Designing a minibinder against a bacterial DinB-like domain-containing protein

This site on a bacterial DinB-like domain-containing protein poses a problem of mixed chemistry. Aromatic and aliphatic side chains, which favor being covered, lie among histidines, glutamines and charged residues, which give up water readily only when offered another polar partner. A binder must accommodate both kinds across one surface.

Target sequence: MSQNEIQRIDDQIRRAFEGPAWHGPAVKEVLLGVDAKLASARPIAKAHSIWEITLHINIWHVGVRKRLQGEIVDLSLQEEWPPADSSQEAWNDLLRRLQESYDALRKEVLRHSDEELSRLAPGSKETLYATLHGLIQHDLFHAGQIAVFKKSVT

Starting design, a minibinder of 66 residues: MTEEQKKIVKEIGLLALLLASVAHDFGFRVGAMGMNLPDEEKQETADKMKEIIEDIKEELEELEKA

Modelled complex:
Amino acid sequence: MSQNEIQRIDDQIRRAFEGPAWHGPAVKEVLLGVDAKLASARPIAKAHSIWEITLHINIWHVGVRKRLQGEIVDLSLQEEWPPADSSQEAWNDLLRRLQESYDALRKEVLRHSDEELSRLAPGSKETLYATLHGLIQHDLFHAGQIAVFKKSVT
Amino acid sequence: MTEEQKKIVKEIGLLALLLASVAHDFGFRVGAMGMNLPDEEKQETADKMKEIIEDIKEELEELEKA
């Protein structure tokens, strides 16, 4: 089974998370030097913190992987924005889980074929192709958001 | 610019990013994830965006006074 598009998608997932990205920092790059104190800051009271944004990225890595495995995943607003913690240990654990969810997502993507990309994601109006590119764009958007928040407090 | 003006402009920029993130989060759920969202959730998103727009308007008024 052909995997030319699967390989291109996997490369883009890697670039969005690890880098390099053409315009700015990837998720891991933007999180370098972020500790629990910075992650908890709210430069705008109504906005999510870096910690909450990082949890949000992680839960969608997990959610998209589950969709690739055939599960229907329709996260509520509460579910996709899990509550943050405040300790340095909890922050380090989140960064570990983020790496793990990313690694697991890539492994699952690479188990798929190009032909499967035109199928609808389970319970969704969108193809797996659109779902995976949407995930890449989601990581990049939030990496940019974090980058701006970091500069706003330094 | 004065320090007060710089602070107001920075706040407007962060509010604009917040507005974009709310739109992005909604678009991701409906678009890329293809979810069928109830009308209540659509209304909540619209209300949140309207609130942020009002916050931006308030900051622009403060900038005019500064």

The binder's first helix supplies most of the starting interface, reaching from target Ile44 and Phe149, past Phe141, to Trp60. The following loop and second helix add further contacts. All structures and binding effects here are computed, and it would take experiments to confirm them. Each variant is made from, and compared with, the best design so far, called the incumbent.

1. The replacement p.Arg29His, in the first helix, gives a predicted loss. Binder Arg29 forms a salt bridge with target Glu80, hydrogen-bonds to the backbone of Leu75 and rests against Leu77. Histidine is shorter and mostly neutral, so it probably cannot reproduce this arrangement. The variant has no reliable modelled placement in which to check that inference.

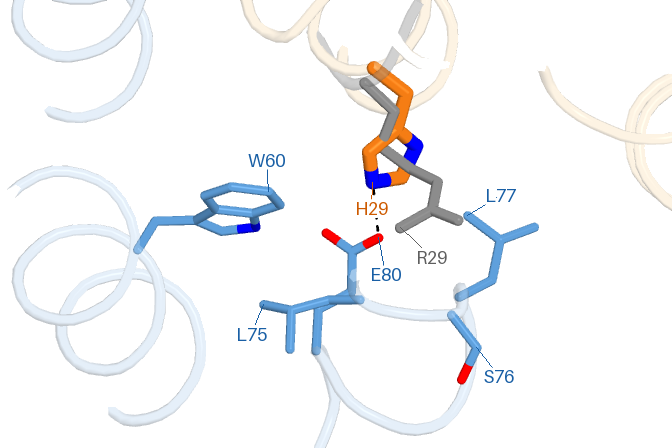
The site of p.Arg29His, with the old side chain in gray, the new one in orange, and target residues including Leu75, Leu77 and Glu80 in blue. Dashes in these pictures mark polar contacts in a single prediction; the text goes by what most predictions agree on, which may be fewer bonds.

2. With p.Ala32Tyr, the design comes out behind in the prediction. Binder Ala32, near the end of the first helix, sits against target Gly134. A methyl group facing a glycine lets helices approach closely, and a phenol ring may not fit between them, although its actual position is uncertain.

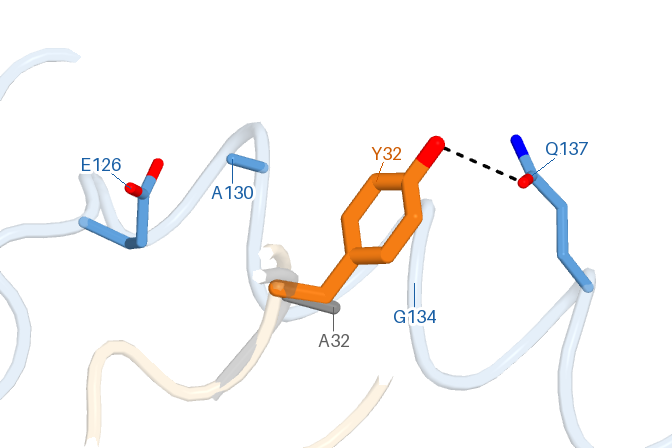
The replacement p.Ala32Tyr beside target Ala130, Gly134 and Gln137.

3. In the binder's loop, p.Met35Leu brings a predicted loss. Met35 lies against target Asp74, whereas the leucine variant cannot be placed with confidence. Both side chains are hydrophobic, which suggests that methionine's reach and unbranched shape matter here.

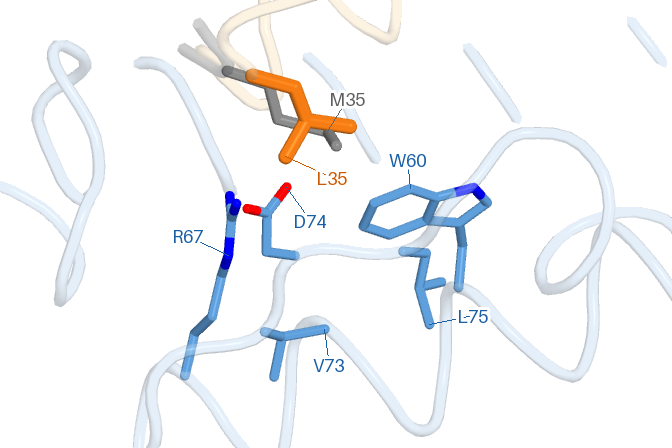
Target Trp60, Arg67, Asp74 and Leu75 around p.Met35Leu.

4. The variant p.Glu41Lys, in the second helix, falls far behind in the prediction. Binder Glu41 touches target Leu77, and no dependable bound structure emerges with lysine. Reversing the charge may disturb local electrostatics or the binder's own fold, but the modest starting contact does not explain so large an effect.

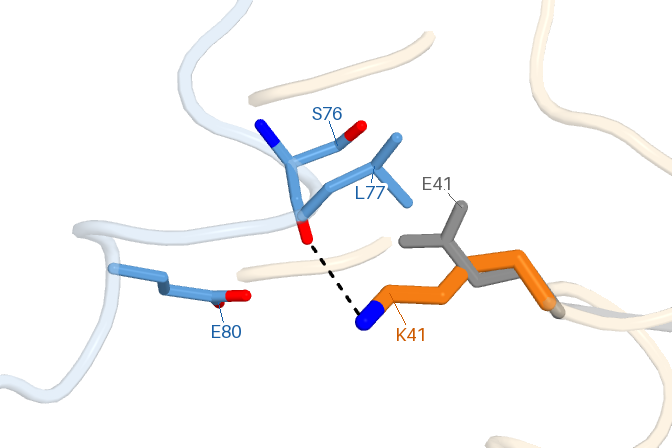
The replacement p.Glu41Lys near target Ser76, Leu77 and Glu80.

5. Back in the first helix, p.Phe28Val produces a large predicted loss. The ring of binder Phe28 nestles among target Trp60, Gly134 and His138. The variant's binding geometry is unresolved, but valine is probably too short to fill this space, and its branching close to the backbone also suits a helix less well.

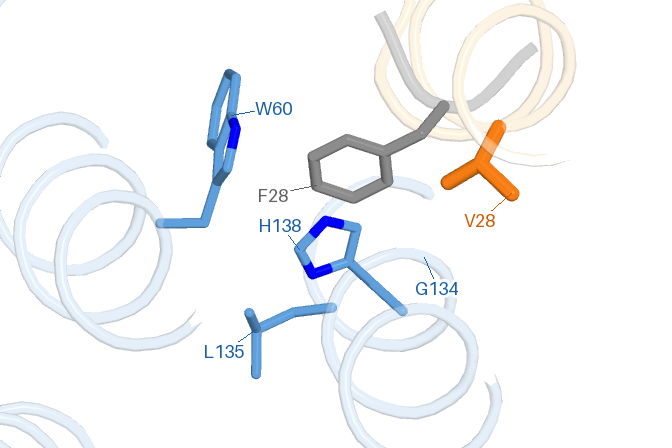
A view of p.Phe28Val with target Trp60, Gly134, Leu135 and His138.

6. The replacement p.Arg29Tyr comes out far behind in the prediction, leaving the starting design as incumbent. Tyrosine can donate a hydrogen bond but has no positive charge for target Glu80, and its contacts cannot be assigned reliably. Together with the histidine result, this suggests that a ring is a poor substitute for arginine's flexible chain and charged tip.

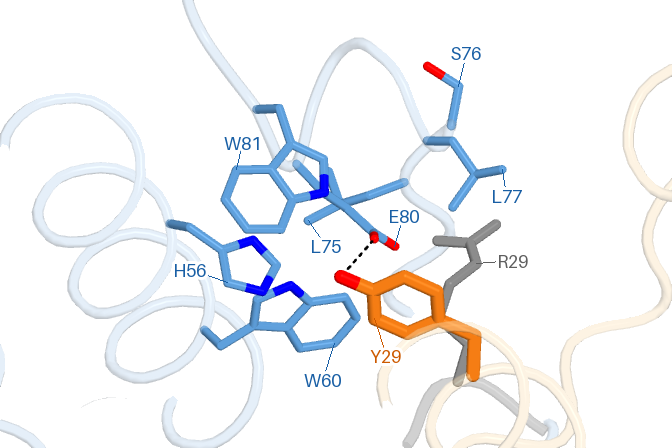
Target Leu75, Leu77, Glu80 and Trp81 around p.Arg29Tyr.

7. Midway along the first helix, p.Ser21Glu gives a predicted gain and becomes the incumbent. Binder Ser21 merely touches target Phe141, while Glu21 hydrogen-bonds to target His48 and Gln145 and lies against Trp81. The longer side chain apparently reaches polar partners that serine cannot. Elsewhere, binder Glu11 now meets target Ile44, and binder Leu14 meets target Pro43. Binder Asp25 also comes close to target Glu80, a pairing of like charges that may carry a cost.

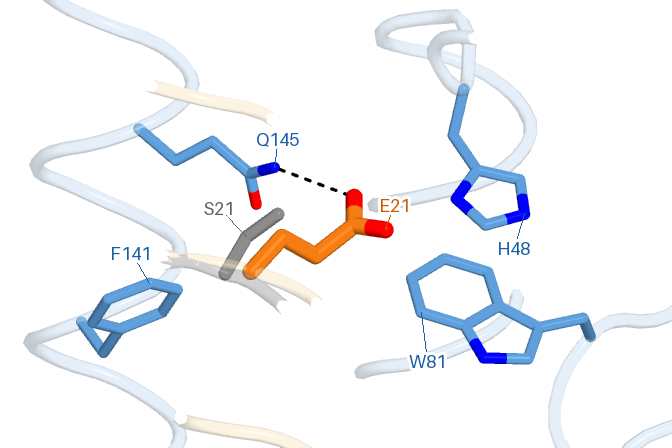
The replacement p.Ser21Glu among target His48, Trp81, Phe141 and Gln145.

8. Made on this new incumbent, p.Phe28Met results in a large predicted loss. The phenylalanine's contacts with target Trp60, Gly134 and His138 give way to an uncertain binding arrangement. Methionine is hydrophobic and longer than valine, so the missing property may be the broad, rigid face of a ring.

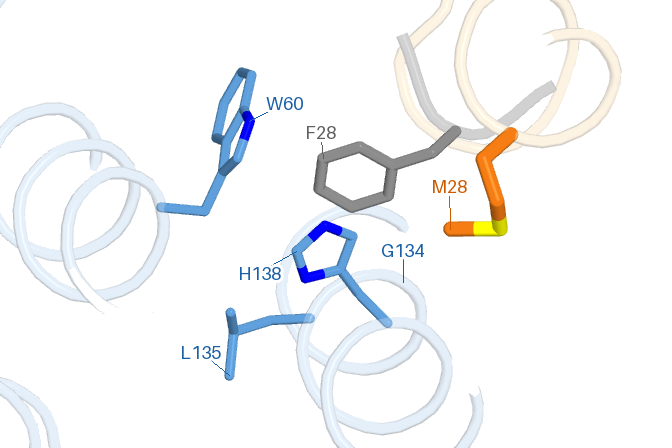
The site of p.Phe28Met, with target Trp60, Gly134 and His138.

9. At the same position, p.Phe28Arg finishes far behind in the prediction. Again there is no trustworthy placement. Arginine has a flat end group, but putting it between target Trp60 and His138 would probably strip water from a charge. All three replacements point toward a preference for a neutral aromatic side chain.

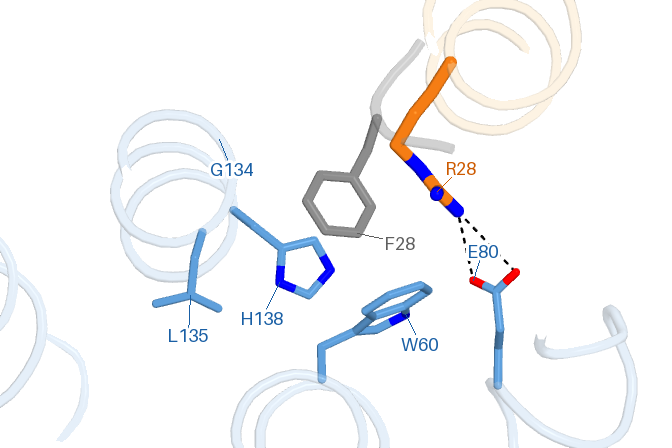
A view of p.Phe28Arg with target Trp60, Glu80, Gly134 and His138.

10. Combining p.Met35Glu with p.Glu41Asp leads to a large predicted loss. The first could put a negative charge beside target Asp74, and the second shortens the side chain that reaches target Leu77. The modelled complex is too uncertain to show either effect, and neither replacement is tested alone, so their shares of the loss are unknown.

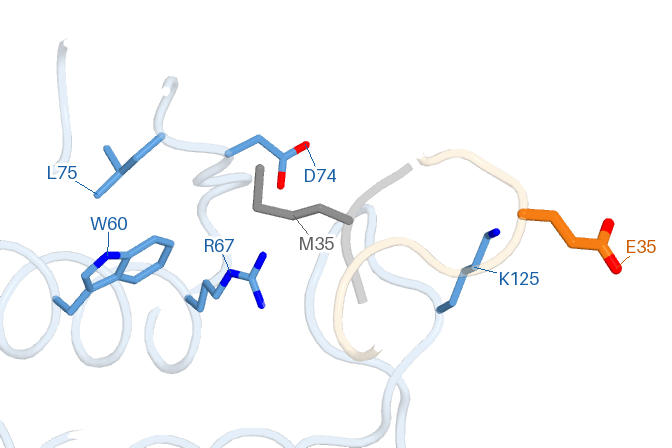
The replacement p.Met35Glu, with the variant overlaid on the earlier design's pose, near target Arg67, Asp74 and Lys125.

11. The pair p.Glu11Lys and p.Glu44Gln comes out ahead in the prediction, and both are carried forward alongside Glu21. Binder Lys11, in the first helix, leans on target Ile44 just as Glu11 does. Binder position 44, in the second helix, has no lasting target contact in either form. A contact also appears between binder Ala20 and target Phe141. Making the binder less negative may help, but the contacts offer no clear explanation, and neither replacement can be credited separately.

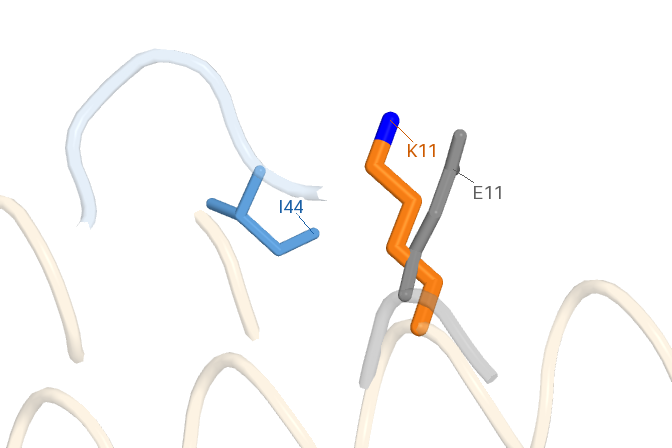
The replacement p.Glu11Lys next to target Ile44.

12. For p.Leu14Arg, the result is a large predicted loss. Binder Leu14, in the first helix, fits against target Pro43, Ile44, Phe149 and Ser152. Arginine loses Phe149, keeps the others, and adds hydrogen bonds to the backbone and side chain of Ser152. The likely lesson is that new hydrogen bonds need not repay the cost of exchanging hydrophobic packing for a charge in a largely nonpolar patch.

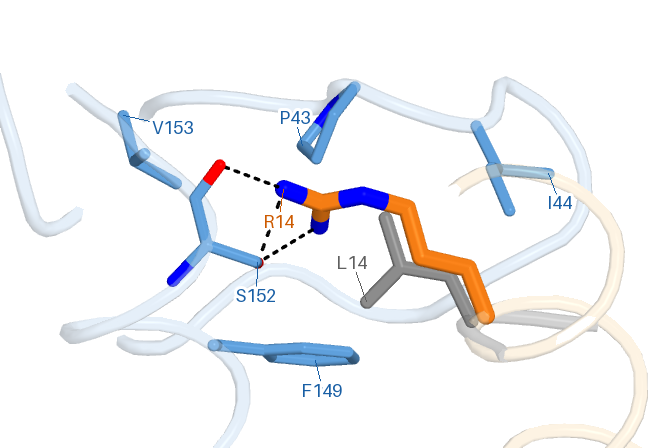
Target Pro43, Ile44, Phe149 and Ser152 around p.Leu14Arg.

13. The loop replacement p.Gly34Trp lands far behind in the prediction. Binder Gly34 makes a backbone-to-backbone hydrogen bond with target Lys125, while the variant has no well-defined position on the target. Glycine permits backbone angles that are costly for other residues, so tryptophan may distort the loop, or it may simply be too bulky.

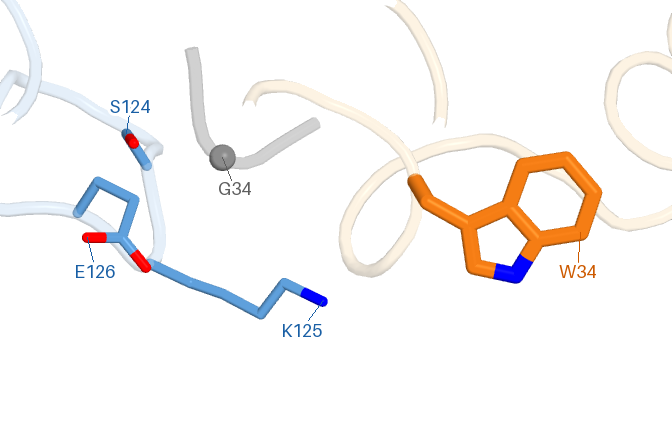
The replacement p.Gly34Trp, with the variant superimposed on the earlier design's pose, beside target Ser124, Lys125 and Glu126.

14. In the first helix, p.Leu18Glu yields a predicted gain and joins the incumbent. Binder Leu18 touches target Lys46 and Ala47, whereas Glu18 retains only Ala47. Binder Leu15 gains a contact with target Ile44, and binder Asp55 loses its salt bridge to target Lys46. Glutamate might suit the positive surroundings of that lysine, but no salt bridge between them is modelled, so the contacts leave the gain largely unexplained.

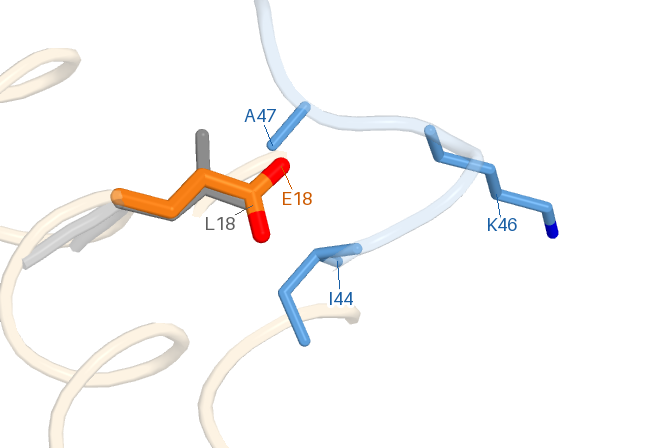
A view of p.Leu18Glu with target Ile44, Lys46 and Ala47.

15. The variant p.His24Tyr comes out behind in the prediction. Binder His24, in the first helix, rests against target His138 and Phe141. Tyrosine keeps these neighbors and adds a hydrogen bond to the backbone of His138, so the contacts alone do not account for the loss. Accommodating the larger ring may strain the nearby packing.

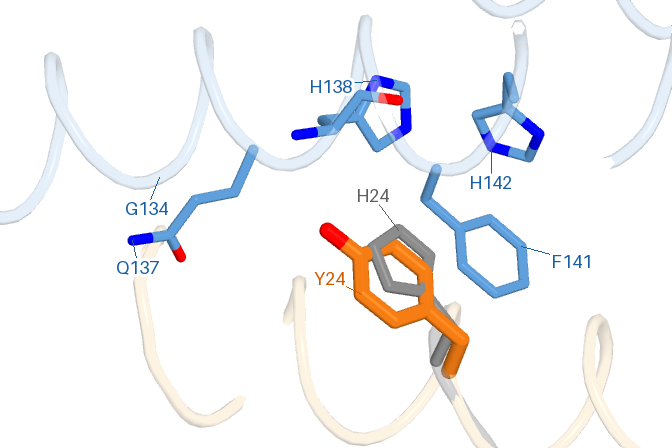
The site of p.His24Tyr, with target Gln137, His138, Phe141 and His142.

16. With p.His24Val, the prediction is about level, and the incumbent keeps His24. Valine still touches target Phe141 but no longer reaches His138. That contact therefore seems dispensable here, and the position appears to tolerate a smaller side chain more readily than a larger one.

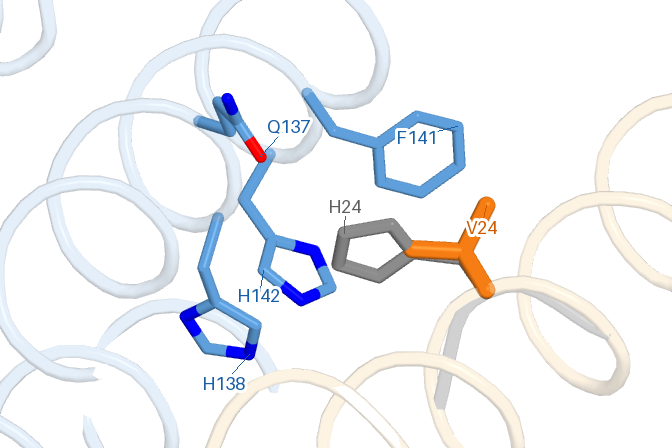
Target Gln137, His138, Phe141 and His142 around p.His24Val.

The best design overall is variant 14, which carries p.Glu11Lys, p.Leu18Glu, p.Ser21Glu and p.Glu44Gln. It comes out far ahead of the starting design in the prediction, and its interface is modelled with confidence.

Final sequence: MTEEQKKIVKKIGLLALELAEVAHDFGFRVGAMGMNLPDEEKQQTADKMKEIIEDIKEELEELEKA

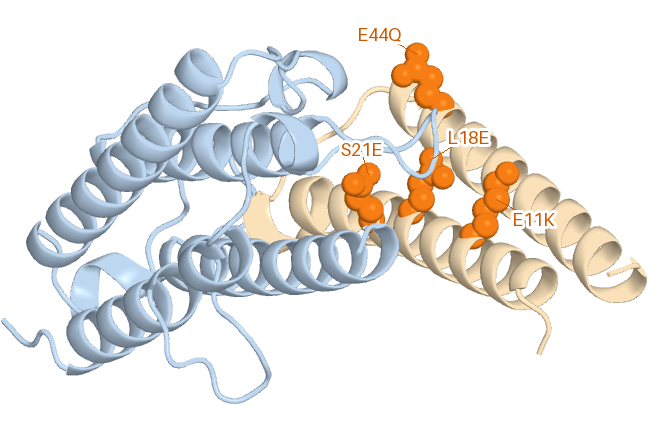
The whole final complex, with the target in pale blue, the binder in pale orange, and side chains that differ from the start as orange spheres.

For this target, the predictions favor a helix with hydrophobic anchors on either side of a polar center. On one side, binder Leu14 covers the patch around target Ile44 and Phe149. On the other, binder Phe28 sets an aromatic ring among target Trp60, Gly134 and His138. Between them, binder Glu21 offers a hydrogen-bond acceptor long enough to reach target His48 and Gln145. Binder Arg29 adds a long, positive side chain for target Glu80. Binder Leu17 and Met33 also make hydrophobic contacts, though no variant tests their importance.

Around this core, the predictions favor keeping the binder's small Ala32, its loop residues Gly34 and Met35, and Glu41. They also favor Glu18, and Lys11 with Gln44 as a pair, for less clear reasons, while position 24 accepts histidine or valine. The binder replacements they advise against are arginine at 14, nonaromatic residues at 28, rings at 29, bulky aromatics at 24, 32 or 34, leucine at 35 and charge reversal at 41.